Designing a minibinder against a putative acetyltransferase

The target is a putative acetyltransferase from Amphibacillus.

Target sequence: MTFQVIQAQTDKEIADALSIRNQVFIEEQGVDPKIEHDQYDAEAIHFVGYLNQEPIAVARVRIIDHKGKIQRVAVLKSYRNKGYGKKLILAIESFLSEKQISSFYLNAQSQVIEFYQSLGYTVSSEPFYEANIQHVTMAK

Starting binder sequence: NNNEGKPTEEELELLDYAIRKMDFYSAQMTKYALKGEKEKAADYGDEFFKTHAKYYGLAKDKEHKKIFEDMFNAAAKVQNKYLPGYFVFAF

Co-folded model of the target and the binder:
Amino acid sequence: MTFQVIQAQTDKEIADALSIRNQVFIEEQGVDPKIEHDQYDAEAIHFVGYLNQEPIAVARVRIIDHKGKIQRVAVLKSYRNKGYGKKLILAIESFLSEKQISSFYLNAQSQVIEFYQSLGYTVSSEPFYEANIQHVTMAK
Amino acid sequence: NNNEGKPTEEELELLDYAIRKMDFYSAQMTKYALKGEKEKAADYGDEFFKTHAKYYGLAKDKEHKKIFEDMFNAAAKVQNKYLPGYFVFAF
Repeated sequence: MTFQVIQAQTDKEIADALSIRNQVFIEEQGVDPKIEHDQYDAEAIHFVGYLNQEPIAVARVRIIDHKGKIQRVAVLKSYRNKGYGKKLILAIESFLSEKQISSFYLNAQSQVIEFYQSLGYTVSSEPFYEANIQHVTMAK
Repeated sequence: NNNEGKPTEEELELLDYAIRKMDFYSAQMTKYALKGEKEKAADYGDEFFKTHAKYYGLAKDKEHKKIFEDMFNAAAKVQNKYLPGYFVFAF
């Protein structure tokens, strides 16, 4: 089995990214669709993780002030706790590093701070609420 | 009663309901996490965080806001400790 993270470029790859976001953030977590789907989708760099040919993981990235803001990170429920989240984040960091961007940050839901700490991120904000879910900003 | 910045009586009933559900889900998540049944623990964690998010906007007063935040922090500690890498959510 091969897990591969790609920058979504085709209509199908973009649809796969949005489908995973819908399943996880809207259906599973109850995020308001008006908040989940926002104006930044058009400018963002979208990533999908494929296990063989099946889309199972998603993220998007915005480059802001020479830093990579990593957003909309999710892995489909049946594929969790198998290392795919780590592989997704590391692939995105590598992609950004090839573009001379070596500073990264994200807004992690507070219940997943340990995961990002294991990847070298540190908490850099007080807790705050977005979409009725508590977050912290984490940077690497 | 004014419902700006203060829950109505109906909202107080919903908040009480939400607190009871969150207490149950948190207890079940912890129970199964300690038993090593990580997928089952994660399912109860999902229900906890979903319930919290659904009702948090009704916690307008200081006391309910603190209750919700304390319950969140307790559940988040369990999930971070016992289910690392199970969830990777960043928004």

None of these binders has been made or assayed; all structures and outcomes are predictions.

Q: What does F91R, at the tip of the binder's C-terminal loop, do?

A: Predicted binding is about the same, so the starting design remains the parent sequence, the best so far. Arg91 forms a salt bridge with target Glu36, but gives up Phe91's packing against target Val31, Ile35 and Glu130 and brings positive charge near target Arg72. These effects may cancel.

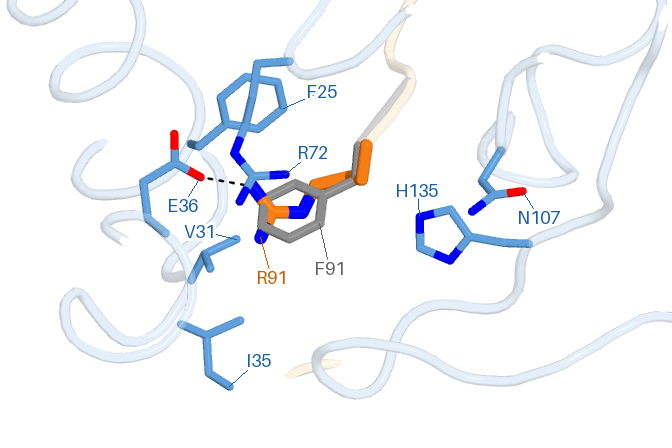
F91R near target Phe25, Glu36 and Arg72, with the old side chain gray, the new one orange and target residues blue. These views use one predicted model apiece and draw its polar contacts as dashes; the text follows the consensus of the predictions, so the two can differ.

Q: How does D46I, in the binder's second helix, fare?

A: This mutant is a better predicted binder and becomes the parent sequence. Asp46 holds a negative charge near target Glu28, whereas Ile46 rests against target Glu28 and Lys77. Binder Lys50 also gains a hydrogen bond to the backbone of target Glu27. Exchanging repulsion for packing probably explains the gain.

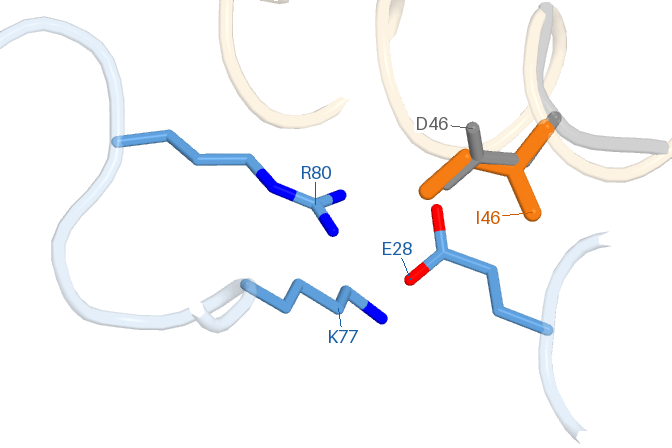
D46I beside target Glu28, Lys77 and Arg80.

Q: What follows from A90P in the binder's terminal loop?

A: Predicted binding is far weaker, and the replacement is dropped. Ala90 makes backbone-to-backbone hydrogen bonds with target Arg72 and Val73 and fits against target Val73, Leu106 and Tyr116. Pro90 keeps only the Val73 packing, and binder Lys50, Asn80 and Val88 also lose contacts. Proline has no amide hydrogen and restricts the backbone, which likely prevents pairing with this target strand.

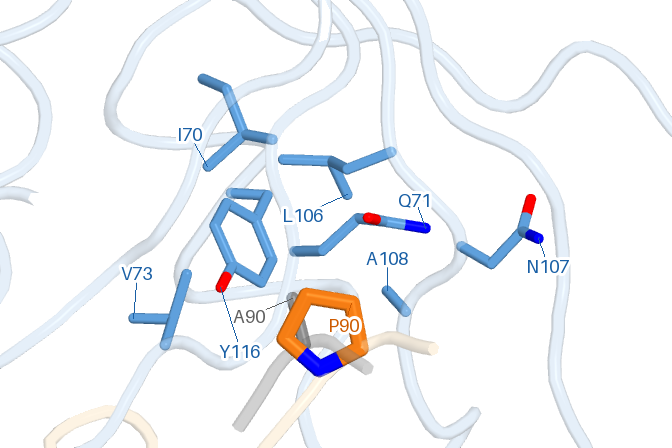
A90P among target Val73, Leu106 and Tyr116.

Q: What is the effect of F89Y, in the same loop?

A: The mutant is expected to be a stronger binder, and F89Y joins D46I in the parent sequence. The ring still lies against target Val24, Gln29 and Gln109, and the added hydroxyl allows a hydrogen bond to target Glu28. That bond seems to outweigh the packing lost between the ring and target Arg80, and between binder Ala90 and target Leu106.

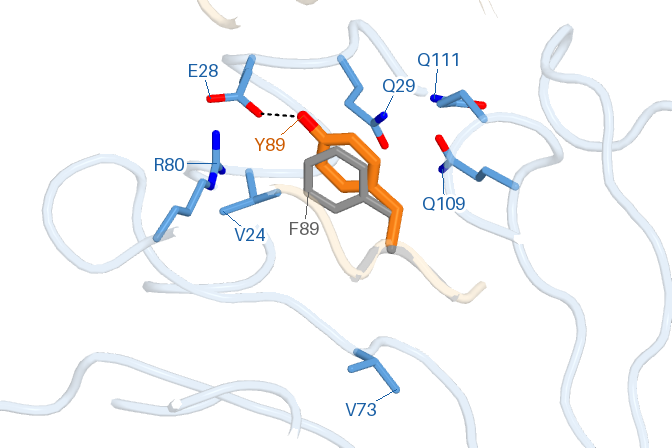
F89Y with target Val24, Glu28, Gln29 and Gln109.

Q: How does N80W, in the binder's third helix, compare with the parent sequence?

A: It is less likely to bind, by the model, so Asn80 stays. Asparagine hydrogen-bonds to the target backbone at Ser110, Gln111, Ile113 and Glu114. Tryptophan keeps the packing but loses the bonds to Ile113 and Glu114, probably because its ring can donate a hydrogen bond but cannot accept one as an amide does.

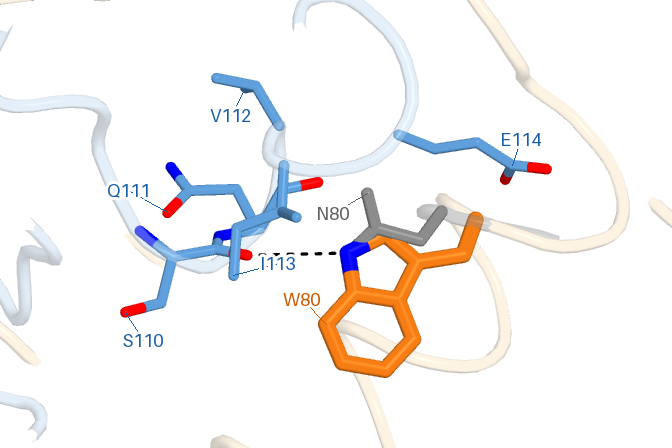
N80W beside the target segment from Ser110 to Glu114.

Q: What happens with I46F+Y56R, both in the binder's second helix?

A: The pair is computed to be unfavorable and is not kept. Phe46 touches target Glu28 as isoleucine does. Arg56 stays against target Tyr129 and adds packing and a hydrogen bond with target Asn132, while binder Glu69 gains a bond to target Gln134. However, binder Lys50 loses its bond to the target Glu27 backbone. That loss may matter, but neither replacement can be blamed individually.

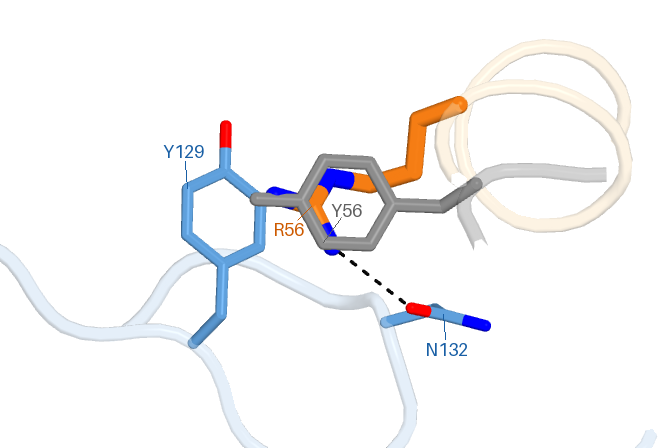
Y56R next to target Tyr129 and Asn132.

Q: What does K50E, a charge reversal in that helix, do?

A: It gives a poorer predicted binder, and Lys50 is retained. Lysine donates a hydrogen bond to the backbone of target Glu27. Glutamate cannot, and it only grazes target Glu27, Glu28 and Gln29. Its negative charge is probably also unwelcome beside this acidic stretch.

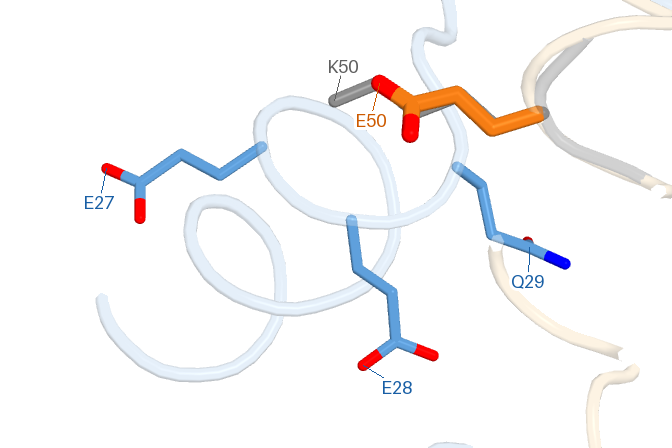
K50E near target Glu27, Glu28 and Gln29.

Q: How does M29Q+F91R, in the binder's first helix and at its C-terminus, turn out?

A: Predicted binding is stronger, and both replacements enter the parent sequence. Neither Met29 nor Gln29 contacts the target consistently. Arg91 sheds much of phenylalanine's packing and sits near the like charge of target Arg72, but stays against target Phe25 and now forms salt bridges with target Glu36 and Glu130. Binder Phe72 loses contact with target Ser110. The Glu130 bridge may help, but F91R alone is neutral in the starting design and M29Q is never tried alone, so the credit belongs to the pair.

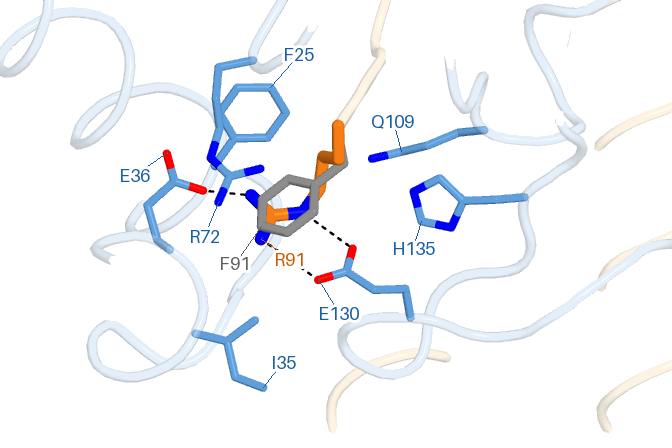
F91R among target Phe25, Glu36, Arg72 and Glu130.

Q: What comes of F72D in the binder's third helix?

A: The mutant is about as likely to bind, by the model, and is not adopted. Phe72's packing against target Ile133 and Gln134 gives way to a hydrogen bond from Asp72 to target Tyr129. Binder Ala76 gains contact with target Ser110, while binder Asn80 loses its bond to the target Gln111 backbone. The trade appears even.

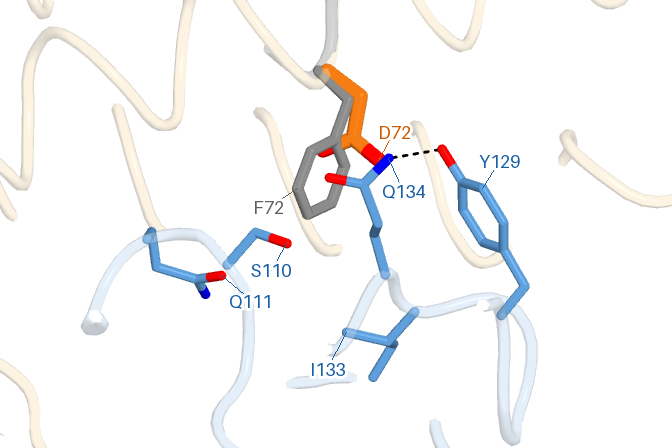
F72D with target Tyr129, Ile133 and Gln134.

Q: What is the result of K38R in the binder's second helix?

A: The replacement is computed to be roughly neutral, so Lys38 remains. Both side chains are positive and merely brush target Asn81, presumably leaving little to gain or lose.

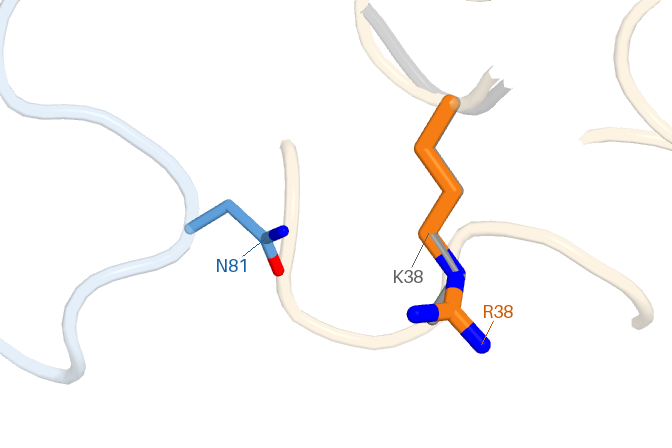
K38R near target Asn81.

Q: How does K50R+A53N, further along that helix, fare?

A: Predicted binding hardly moves, and the parent sequence stands. Arg50 lies against target Glu28 and bonds to its backbone instead of that of Glu27. Asn53 keeps its backbone hydrogen bond to target Asn132, shifts its packing from there to target Ile133, and adds a bond to the target Gln29 backbone. The contacts do not explain why these additions bring no gain.

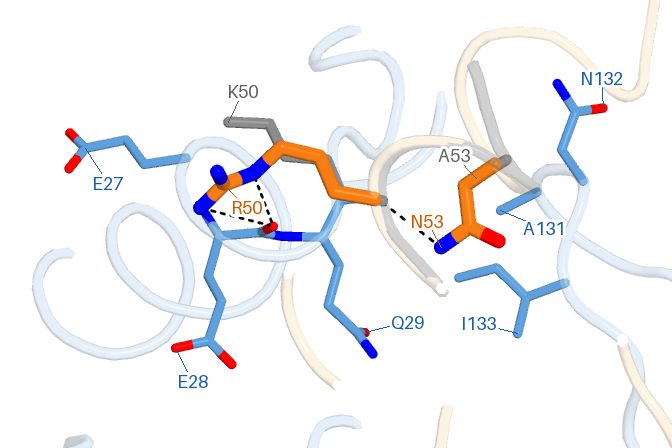
K50R+A53N with target Glu27, Glu28, Gln29, Asn132 and Ile133.

Q: What does F72H do in the binder's third helix?

A: It yields a comparable predicted binder and is not carried forward. His72 still touches target Gln134 but leaves target Ile133. Binder Glu69 gains hydrogen bonds to target Tyr129 and Gln134, while binder Asn73 and Asn80 lose theirs to target Gln134 and Gln111, respectively. Together with F72D, this suggests that the position does not need a hydrophobic ring.

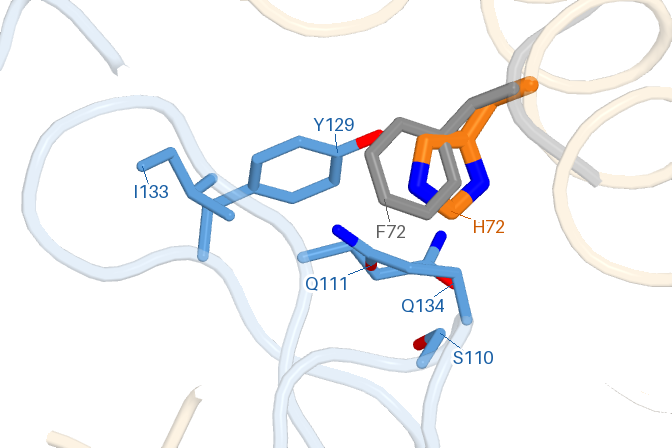
F72H beside target Tyr129, Ile133 and Gln134.

Q: What is the effect of A53G in the binder's second helix?

A: Expected binding strength is essentially unchanged, and Ala53 stays. Removing the methyl group ends the packing against target Asn132, but the binder backbone still hydrogen-bonds to that residue. The methyl apparently contributes little.

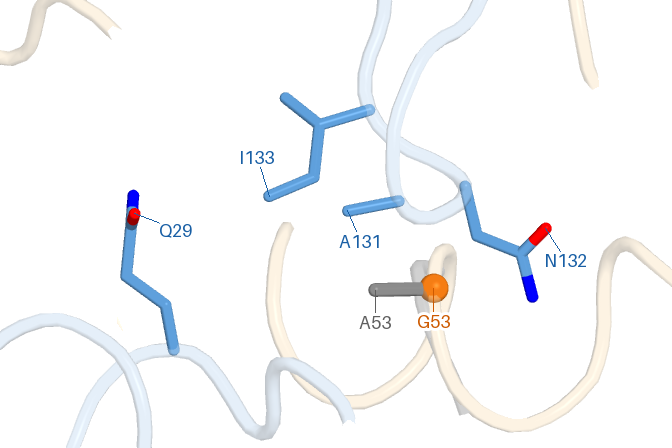
A53G near target Gln29, Asn132 and Ile133.

Q: How does V88I, in the binder's terminal loop, compare?

A: This mutant is expected to be a weaker binder and is set aside. Val88 nestles against target Val73, Ala74 and Phe115, with its backbone bonded to target Tyr116. Ile88 keeps all this and also reaches target Val75, but binder Tyr86 loses its packing against target Arg80. The extra carbon may overfill a snug site and nudge the loop.

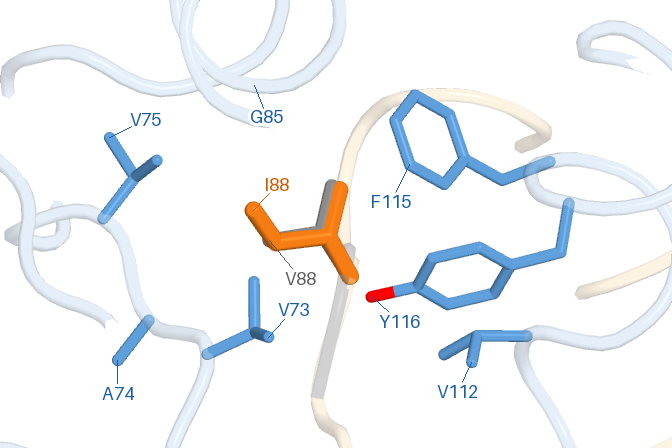
V88I among target Val73, Ala74, Val75, Phe115 and Tyr116.

Q: What happens with Y89W, at the next binder position?

A: The mutant is far less likely to bind, by the model, so Tyr89 is kept. Trp89 preserves the backbone pairing with target Gln109 and adds contact with target Gln111, but loses the hydrogen bond to target Glu28 and the packing against target Phe25. Binder Ala90 and Arg91 gain some packing, while binder Pro84 parts from target Glu114. Phenylalanine also lacks the Glu28 bond, so tryptophan's bulk probably adds to the penalty.

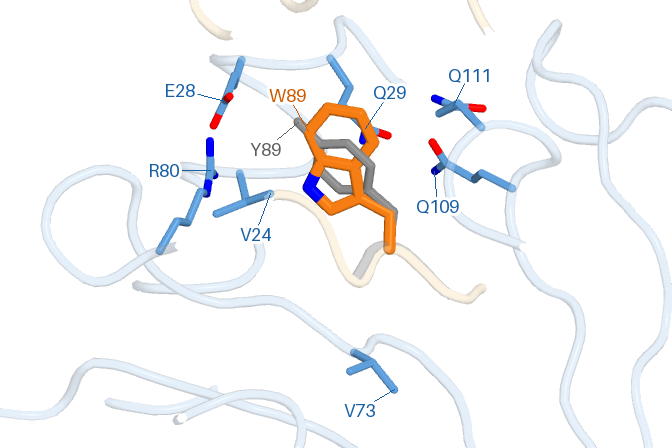
Y89W with target Val24, Glu28, Gln109 and Gln111.

Q: What follows from N80Y in the binder's third helix?

A: It is computed to be strongly unfavorable, leaving the parent sequence unchanged. Tyr80 loses all of asparagine's hydrogen bonds to the target backbone and only leans on target Glu114. Binder Phe72 shifts from target Ile133 to Ser110, and binder Glu69 and Asn73 lose contacts. Tryptophan keeps some of the backbone bonds and costs less, which suggests that these bonds matter more here than size alone.

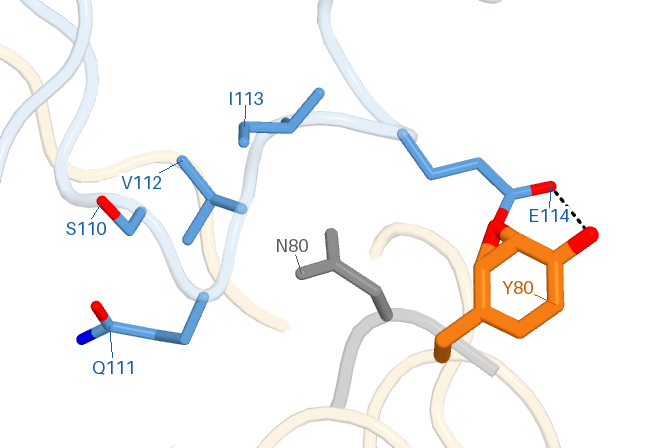
N80Y beside target Ser110, Gln111, Ile113 and Glu114.

The best design overall carries M29Q+D46I+F89Y+F91R. It is a far better predicted binder than the starting design, and its interface is modelled with confidence.

Final binder sequence: NNNEGKPTEEELELLDYAIRKMDFYSAQQTKYALKGEKEKAADYGIEFFKTHAKYYGLAKDKEHKKIFEDMFNAAAKVQNKYLPGYFVYAR

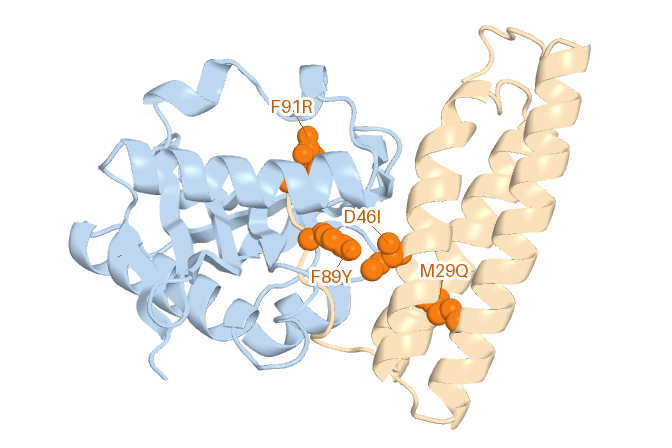
The final complex, with the target pale blue, the binder pale orange and side chains that differ from the start as orange spheres.

Against this target, the predictions favor a closely fitted terminal loop whose backbone pairs with target Arg72, Val73, Asn107 and Gln109. In the binder, that means a compact valine at 88, a tyrosine at 89 to hydrogen-bond with target Glu28, and an alanine at 90 with its backbone amide free to bond. Position 91 accepts phenylalanine for packing or arginine for salt bridges, with arginine favored only in the mutant that also carries Gln29.

On the binder's helices, the predictions favor a small amide at 80 to grip the target backbone from Ser110 to Glu114. Facing target Glu27 and Glu28, they favor a nonpolar isoleucine at 46 and a positive hydrogen-bond donor at 50. Binder positions 38, 53 and 72 tolerate the replacements tried. The choices to avoid, by the model, are acidic residues at 46 or 50, the combination I46F+Y56R, large aromatics at 80, extra bulk beyond Val88 or Tyr89, and proline at 90.